# Designing a minibinder against a Chloroflexota iron-sulfur cluster assembly protein

This site asks a binder to do two chemical jobs at once. It must cover a nonpolar patch of proline, methionine, phenylalanine and leucine, while accommodating the lysines, arginines and glutamates alongside. Burying the patch is generally favorable, but burying a charge without a partner is costly.

The target is an iron-sulfur cluster assembly protein from Chloroflexota, and the binder is an 83-residue helical miniprotein. All structures and binding effects here are computed, and none has been measured.

Target sequence: MVGIEIVLKAKPTLFSKPEIMIDEKRVYDALRTVYDPEFTMDIVELNMVKRVEIEGTRVIVDLVLTTPFCPMAPFIKLKVERAIRQAIPEVTEVVTHVLDEKWDPPDVLGPMEMVYPDFVNAQPLT

Starting binder: NNLPGIDLERLRRELKVLLEFLKLYADRSKMFRGMLEELEKVLRDYDSLHPNEYRILNDTIREMEREFGGRPDWKRIWRRIMN

A model of the two together, with the target as the first chain:
Amino acid sequence: MVGIEIVLKAKPTLFSKPEIMIDEKRVYDALRTVYDPEFTMDIVELNMVKRVEIEGTRVIVDLVLTTPFCPMAPFIKLKVERAIRQAIPEVTEVVTHVLDEKWDPPDVLGPMEMVYPDFVNAQPLT
Amino acid sequence: NNLPGIDLERLRRELKVLLEFLKLYADRSKMFRGMLEELEKVLRDYDSLHPNEYRILNDTIREMEREFGGRPDWKRIWRRIMN
């Protein structure tokens, strides 16, 4: 019986980088497959992605959530992690930060009363 | 990857408690429905999650503890959201 073999495609050194290049377009393309559960739009269209930073095979994504009082952060983070890893197998690490910033809805959504009918009736967290 | 400081059995139990509360609220919004569906997938495949997925889930529960002033009390959290 043969055990699990790990195939290393590159042997990085101090001045050597993998031939695999991760670029911002590939990351944004993966992020466009992630949908907020309240909308029929992806998180890029919703203006939720504030920054993508690529450090070799490490990808950093900064997000702003559409609502600060709902515990949706983990599921959006999970979807981002999975989408990036599925689309870009050479990624070794995904770091997703939820920023403490107010969401700026995209103009295509129009007034918030039209987008969030329950928004004006929601009770704030105490 | 190492999973330092994550008790996977405790995390599974905490997620199951969250699942039960989401079932009560799944018809209230697309957001709760979506949360329920994702959590069901997570628990279905719990033993095969990527190490970073365990970390994301654990950090989120700990962040909720900090944000709501203690251990996640899903009943109290949901009551505050719904009120």

In the starting model, binder helices 2 and 3 lie against the target helix bearing P71, M72, P74, F75 and L78, with polar contacts to target K79, E81 and R82. Each mutant is built on and compared with the baseline, meaning the best design so far. Substitutions always refer to the binder.

## 1. E38Y

Binder E38, in helix 2, rests against target F75 and forms a salt bridge with K79. With tyrosine here, predicted binding is far weaker, and the model finds no reliable placement for the binder. Losing the negative charge beside a basic stretch of the target is a likely cause.

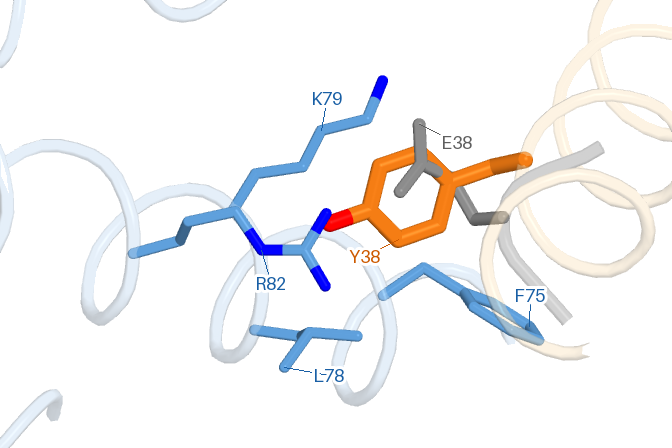
E38Y with target F75, L78, K79 and R82; in the close-ups, the old side chain is gray, the new one orange and target residues blue. Only one of the repeated predictions is pictured each time, with dashes for its possible hydrogen bonds; only those that persist from model to model count as bonds in the text.

## 2. T60V

Binder T60, in helix 3, touches target P74, and valine swaps its hydroxyl for a methyl. Predicted affinity is essentially unchanged, so the baseline stays. V60 reaches target F75 as well as P74, but the binder shifts: its E38 trades target K79 for R82, and its I81 leaves target P71. Gains and losses may cancel.

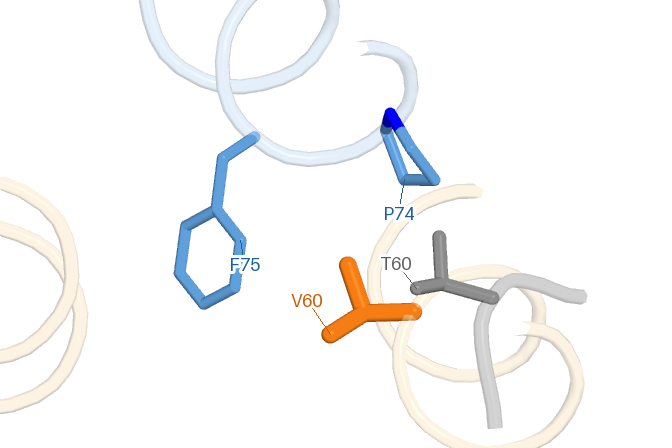
T60V with target P74 and F75, the old binder overlaid on the new pose.

## 3. L39F

Binder L39, in helix 2, sits against target F75. The phenylalanine mutant comes out far ahead in the prediction and becomes the baseline.

F39 contacts both P74 and F75 on the target, and its larger, flat ring plausibly covers this nonpolar surface better. The binder also repositions, bringing L18, F21 and Y25 of helix 1 onto target P71, F69 and P124, respectively, although binder I81 loses P71.

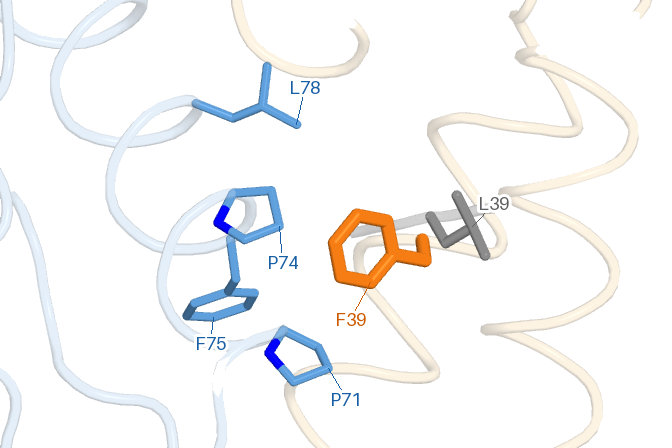
L39F with target P71, P74, F75 and L78.

## 4. I56L

Binder I56, in helix 3, lies against target K77, L78 and E81. Changing it to its isomer leucine makes predicted affinity fall sharply. L56 touches the same residues, while contacts elsewhere rearrange, including the loss of binder F21 on target F69. The local contacts do not explain the drop, though isoleucine's particular branching may matter.

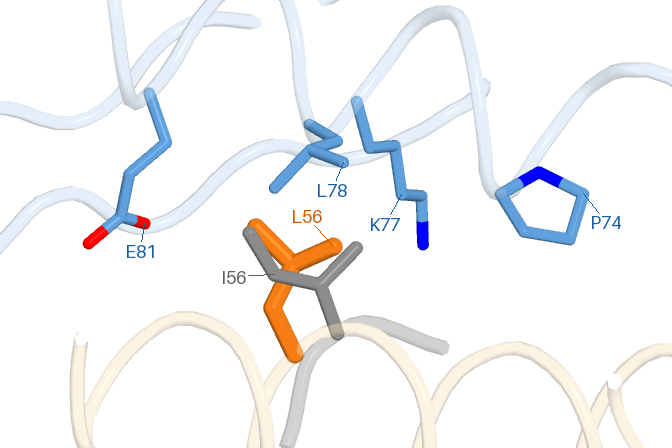
I56L with target P74, K77, L78 and E81.

## 5. G70E

Binder G70 lies in the loop after helix 3 and has no persistent target contact. Glutamate here is expected to hurt badly. It makes no lasting contact either, but binder R79 and M82 lose target P124, and binder K30 loses its backbone hydrogen bond to target D118. Glycine may allow a turn that positions helix 4.

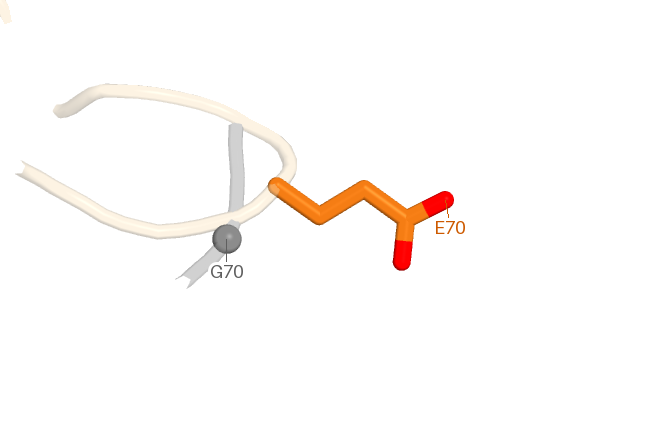
G70E, with no target residue near enough to draw.

## 6. E38K

In the current baseline, binder E38 touches target F75 and pairs with R82. Reversing its charge with lysine leaves the mutant far behind in the prediction, without a dependable binding mode. Lysine would probably repel target K79 and R82. Together with the tyrosine result, this suggests that the acid itself matters.

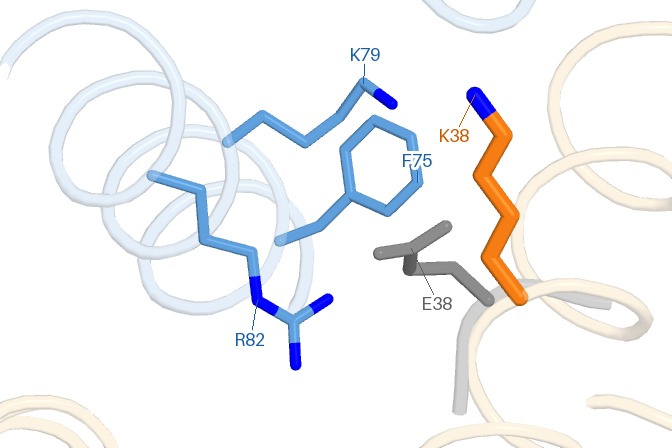
E38K overlaid on the baseline pose, with target F75, K79 and R82.

## 7. R79K

Binder R79, in helix 4, leans on target P124. Lysine makes no appreciable difference to predicted binding and is not carried forward. It keeps the same contact, so either long, basic side chain seems adequate here.

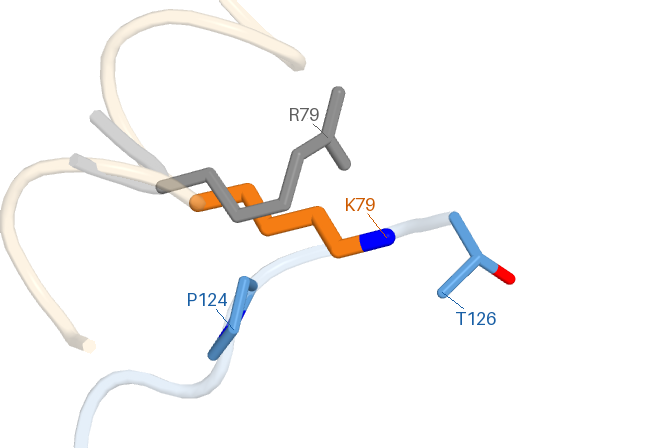
R79K with target P124 and T126.

## 8. M35W

Binder M35, in helix 2, nestles among target F69, P71, M72 and F75. With tryptophan, predicted binding is weaker.

W35 keeps target M72 and F75 but exchanges the others for P37, I76 and K79. The binder moves, and its F21 and Y25 lose their hold on target F69, P124 and L125. The rigid indole probably cannot fit where flexible methionine does.

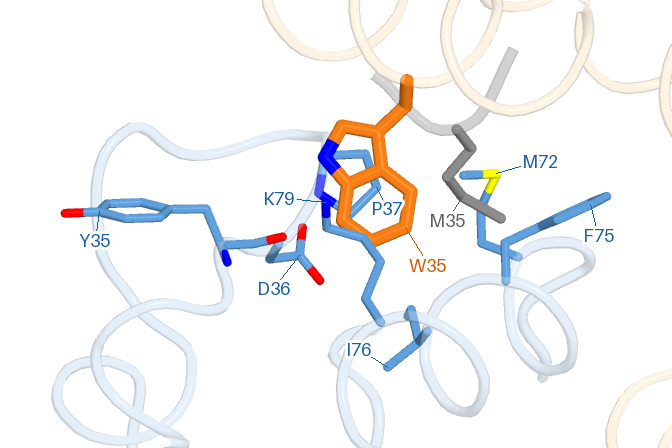
W35 in the M35W mutant, with target residues including P37, M72, F75, I76 and K79.

## 9. L49R

Binder L49, in the loop between helices 2 and 3, only grazes target R82. Predicted affinity falls steeply with arginine, and no convincing complex emerges. A new positive charge near R82 could be repulsive, or leucine may be needed to support the binder's own loop.

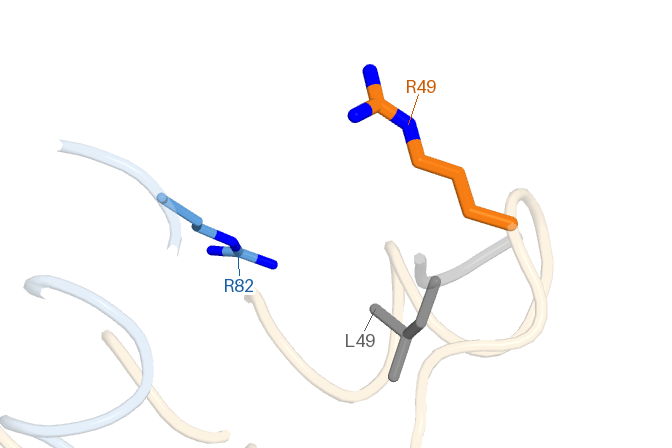
L49R overlaid on the baseline pose, with target R82.

## 10. I56W

Tryptophan now replaces binder I56, which contacts target K77, L78 and E81. This mutant comes out far behind in the prediction, and its placement is too uncertain to assign contacts. Bulk may contribute, but leucine also fares poorly, so a specific shape requirement better fits both results.

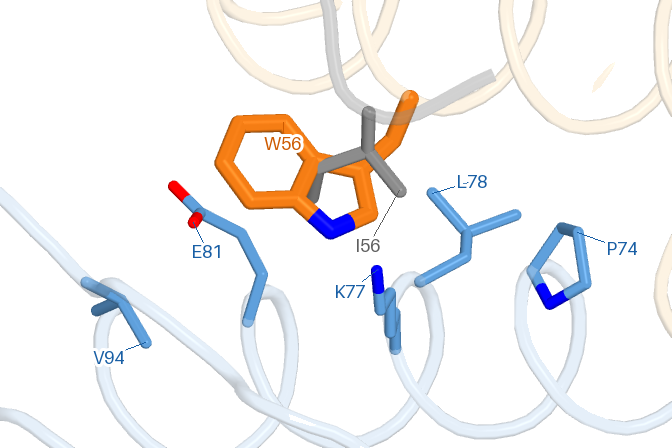
I56W with target P74, K77, L78, E81 and V94.

## 11. E53Y

Binder E53, in helix 3, lies against target L78 and forms a salt bridge with R82. Predicted binding is much weaker with tyrosine, and the binder has no well-defined position. As at binder position 38, an aromatic ring apparently cannot substitute for an acid facing this basic patch.

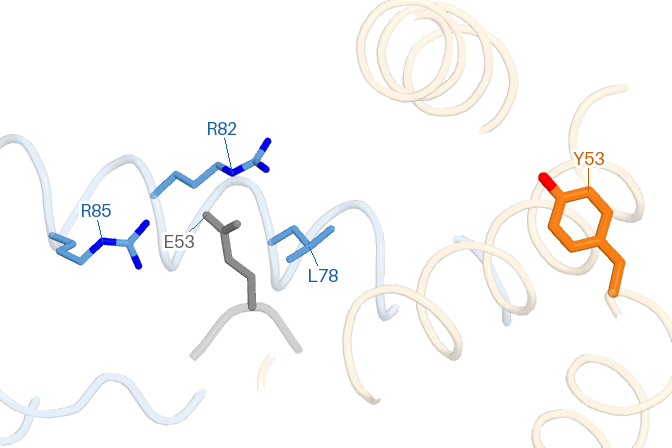
E53Y overlaid on the baseline pose, with target L78, R82 and R85.

## 12. R28V

Binder R28, in the loop after helix 1, hydrogen-bonds to the backbone of target Q123. Valine leaves predicted affinity about level, and the baseline is retained. V28 has no lasting target contact, which suggests that the hydrogen bond adds little, perhaps because water can replace it.

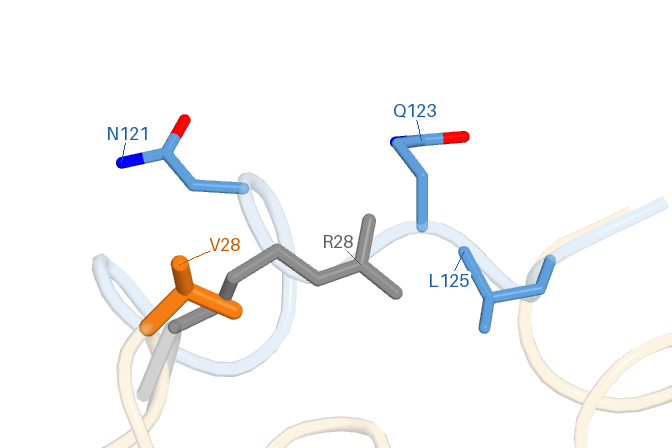
R28V with target N121, Q123 and L125.

## 13. M31R

Binder M31, in helix 2, touches target T67, M72 and F119. Arginine is expected to hurt. R31 instead contacts target Y35 and P37 and hydrogen-bonds to the backbone of target F39, while the binder shifts and loses helix 1 contacts with target F69, P124 and L125. The charged group likely suits methionine's largely nonpolar niche poorly.

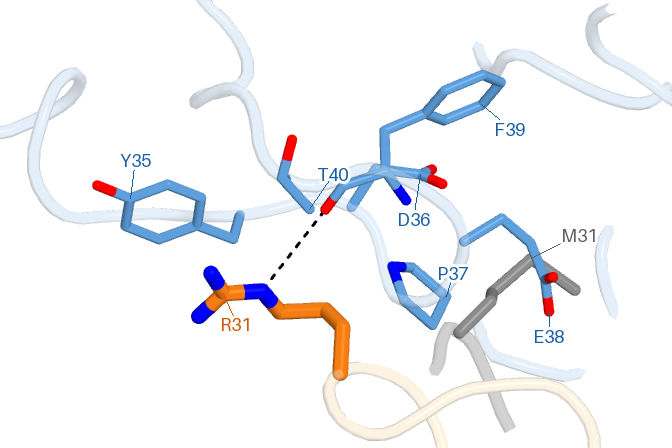
M31R with target residues including Y35, P37 and F39, the old binder overlaid on the new pose.

## 14. T60V

This substitution returns in a baseline containing F39, where binder T60 touches target A73 and P74. This time predicted affinity rises greatly, and the mutant becomes the baseline.

V60 contacts only target P74, but the binder resettles. Its E38 gains target K79, F39 gains L78 and V42 gains R82, while L18 and F21 leave target P71 and F69. Removing a hydroxyl may pay off once the neighboring surface is better covered. Since T60V is neutral in the starting design, its predicted benefit depends on L39F.

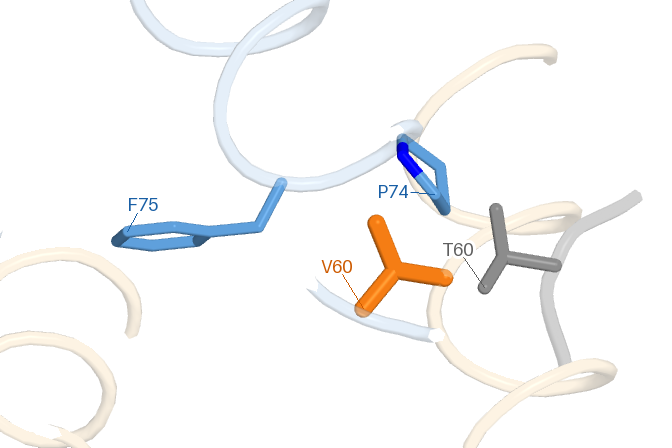
T60V with target P74 and F75, the old binder overlaid on the new pose.

## 15. E38Y

Tyrosine again replaces binder E38, which now lies against target F75 and K79 and pairs with R82. Predicted binding is far weaker, with no trustworthy docked arrangement. The changes at binder positions 39 and 60 apparently do not remove the need for this acid.

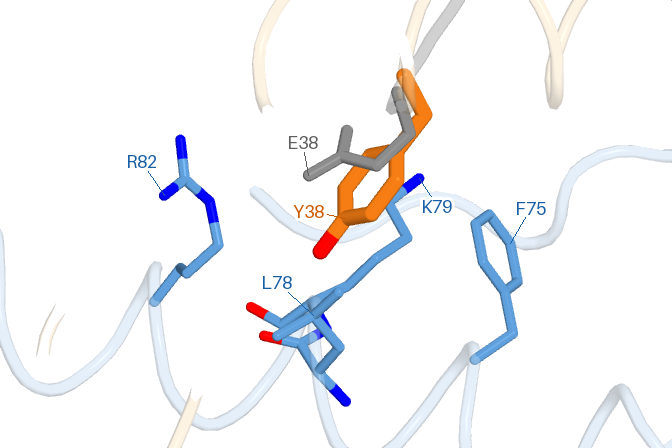
E38Y overlaid on the baseline pose, with target F75, L78, K79 and R82.

## 16. F21W

Binder F21, in helix 1, has no persistent target contact in this baseline. Enlarging it to tryptophan causes a large fall in predicted affinity and leaves the binding mode unresolved. Interface contacts offer no explanation, but the larger ring might disturb packing between the binder's own helices.

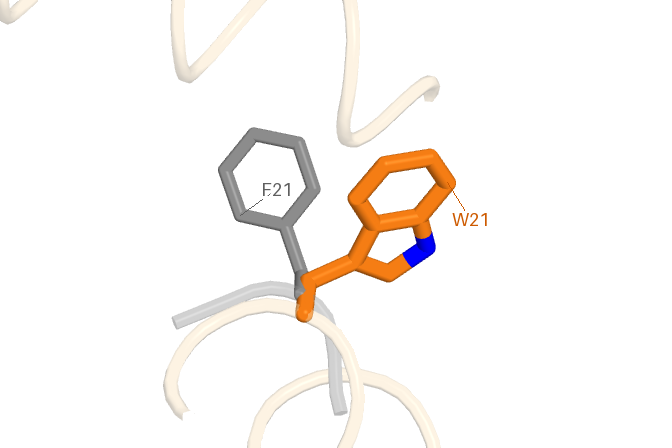
F21W, with no target residue near enough to draw.

## 17. E63D

Binder E63, in helix 3, rests on target P71 and P74. Aspartate, which has the same charge and is one methylene shorter, comes out far behind in the prediction.

D63 makes no sustained target contact. The binder shifts, its F39 loses target L78, and its V42 and D45 lose R82. Glutamate's length probably matters for reaching the prolines, and aspartate is also less favorable in a helix.

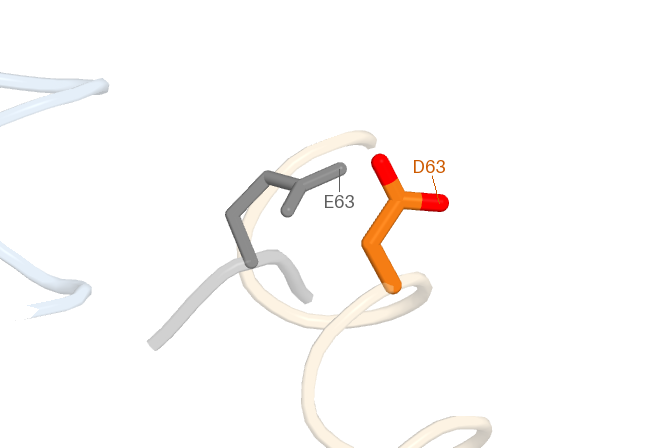
E63D, with no target residue near enough to draw.

## What the target wants from a binder

The best design overall carries L39F and T60V. Its predicted binding is far stronger than that of the starting design, and its interface is modelled with confidence.

Final binder: NNLPGIDLERLRRELKVLLEFLKLYADRSKMFRGMLEEFEKVLRDYDSLHPNEYRILNDVIREMEREFGGRPDWKRIWRRIMN

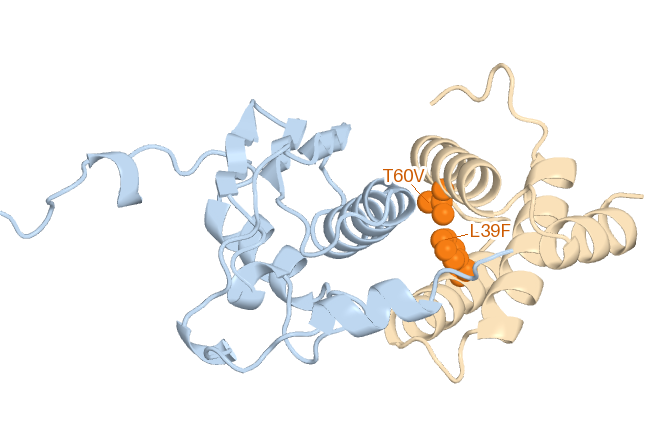
The final complex, with the target pale blue, the binder pale orange and side chains that differ from the start as orange spheres.

The predictions favor a closely fitted nonpolar center. Binder F39 covers target F75 and L78, and, with that ring present, valine is preferred to threonine against target P74. Methionine is favored over arginine at binder position 31 and over tryptophan at 35. Position 56 prefers isoleucine to either alternative tried, and 63 prefers the longer glutamate beside target P71 and P74.

Next to this center, the predictions favor acids facing target R82, especially binder E38 and E53. Binder D45 also pairs with R82, and binder H50 and N52 hydrogen-bond to target R85 and E81, though these positions are untested. Binder positions 28 and 79 tolerate the substitutions tried.

The changes to avoid, according to the predictions, are removing E38 or E53, adding positive charge near target R82, and introducing tryptophan at binder positions 21, 35 or 56. Binder G70 is also worth keeping, since a residue can matter without touching the target.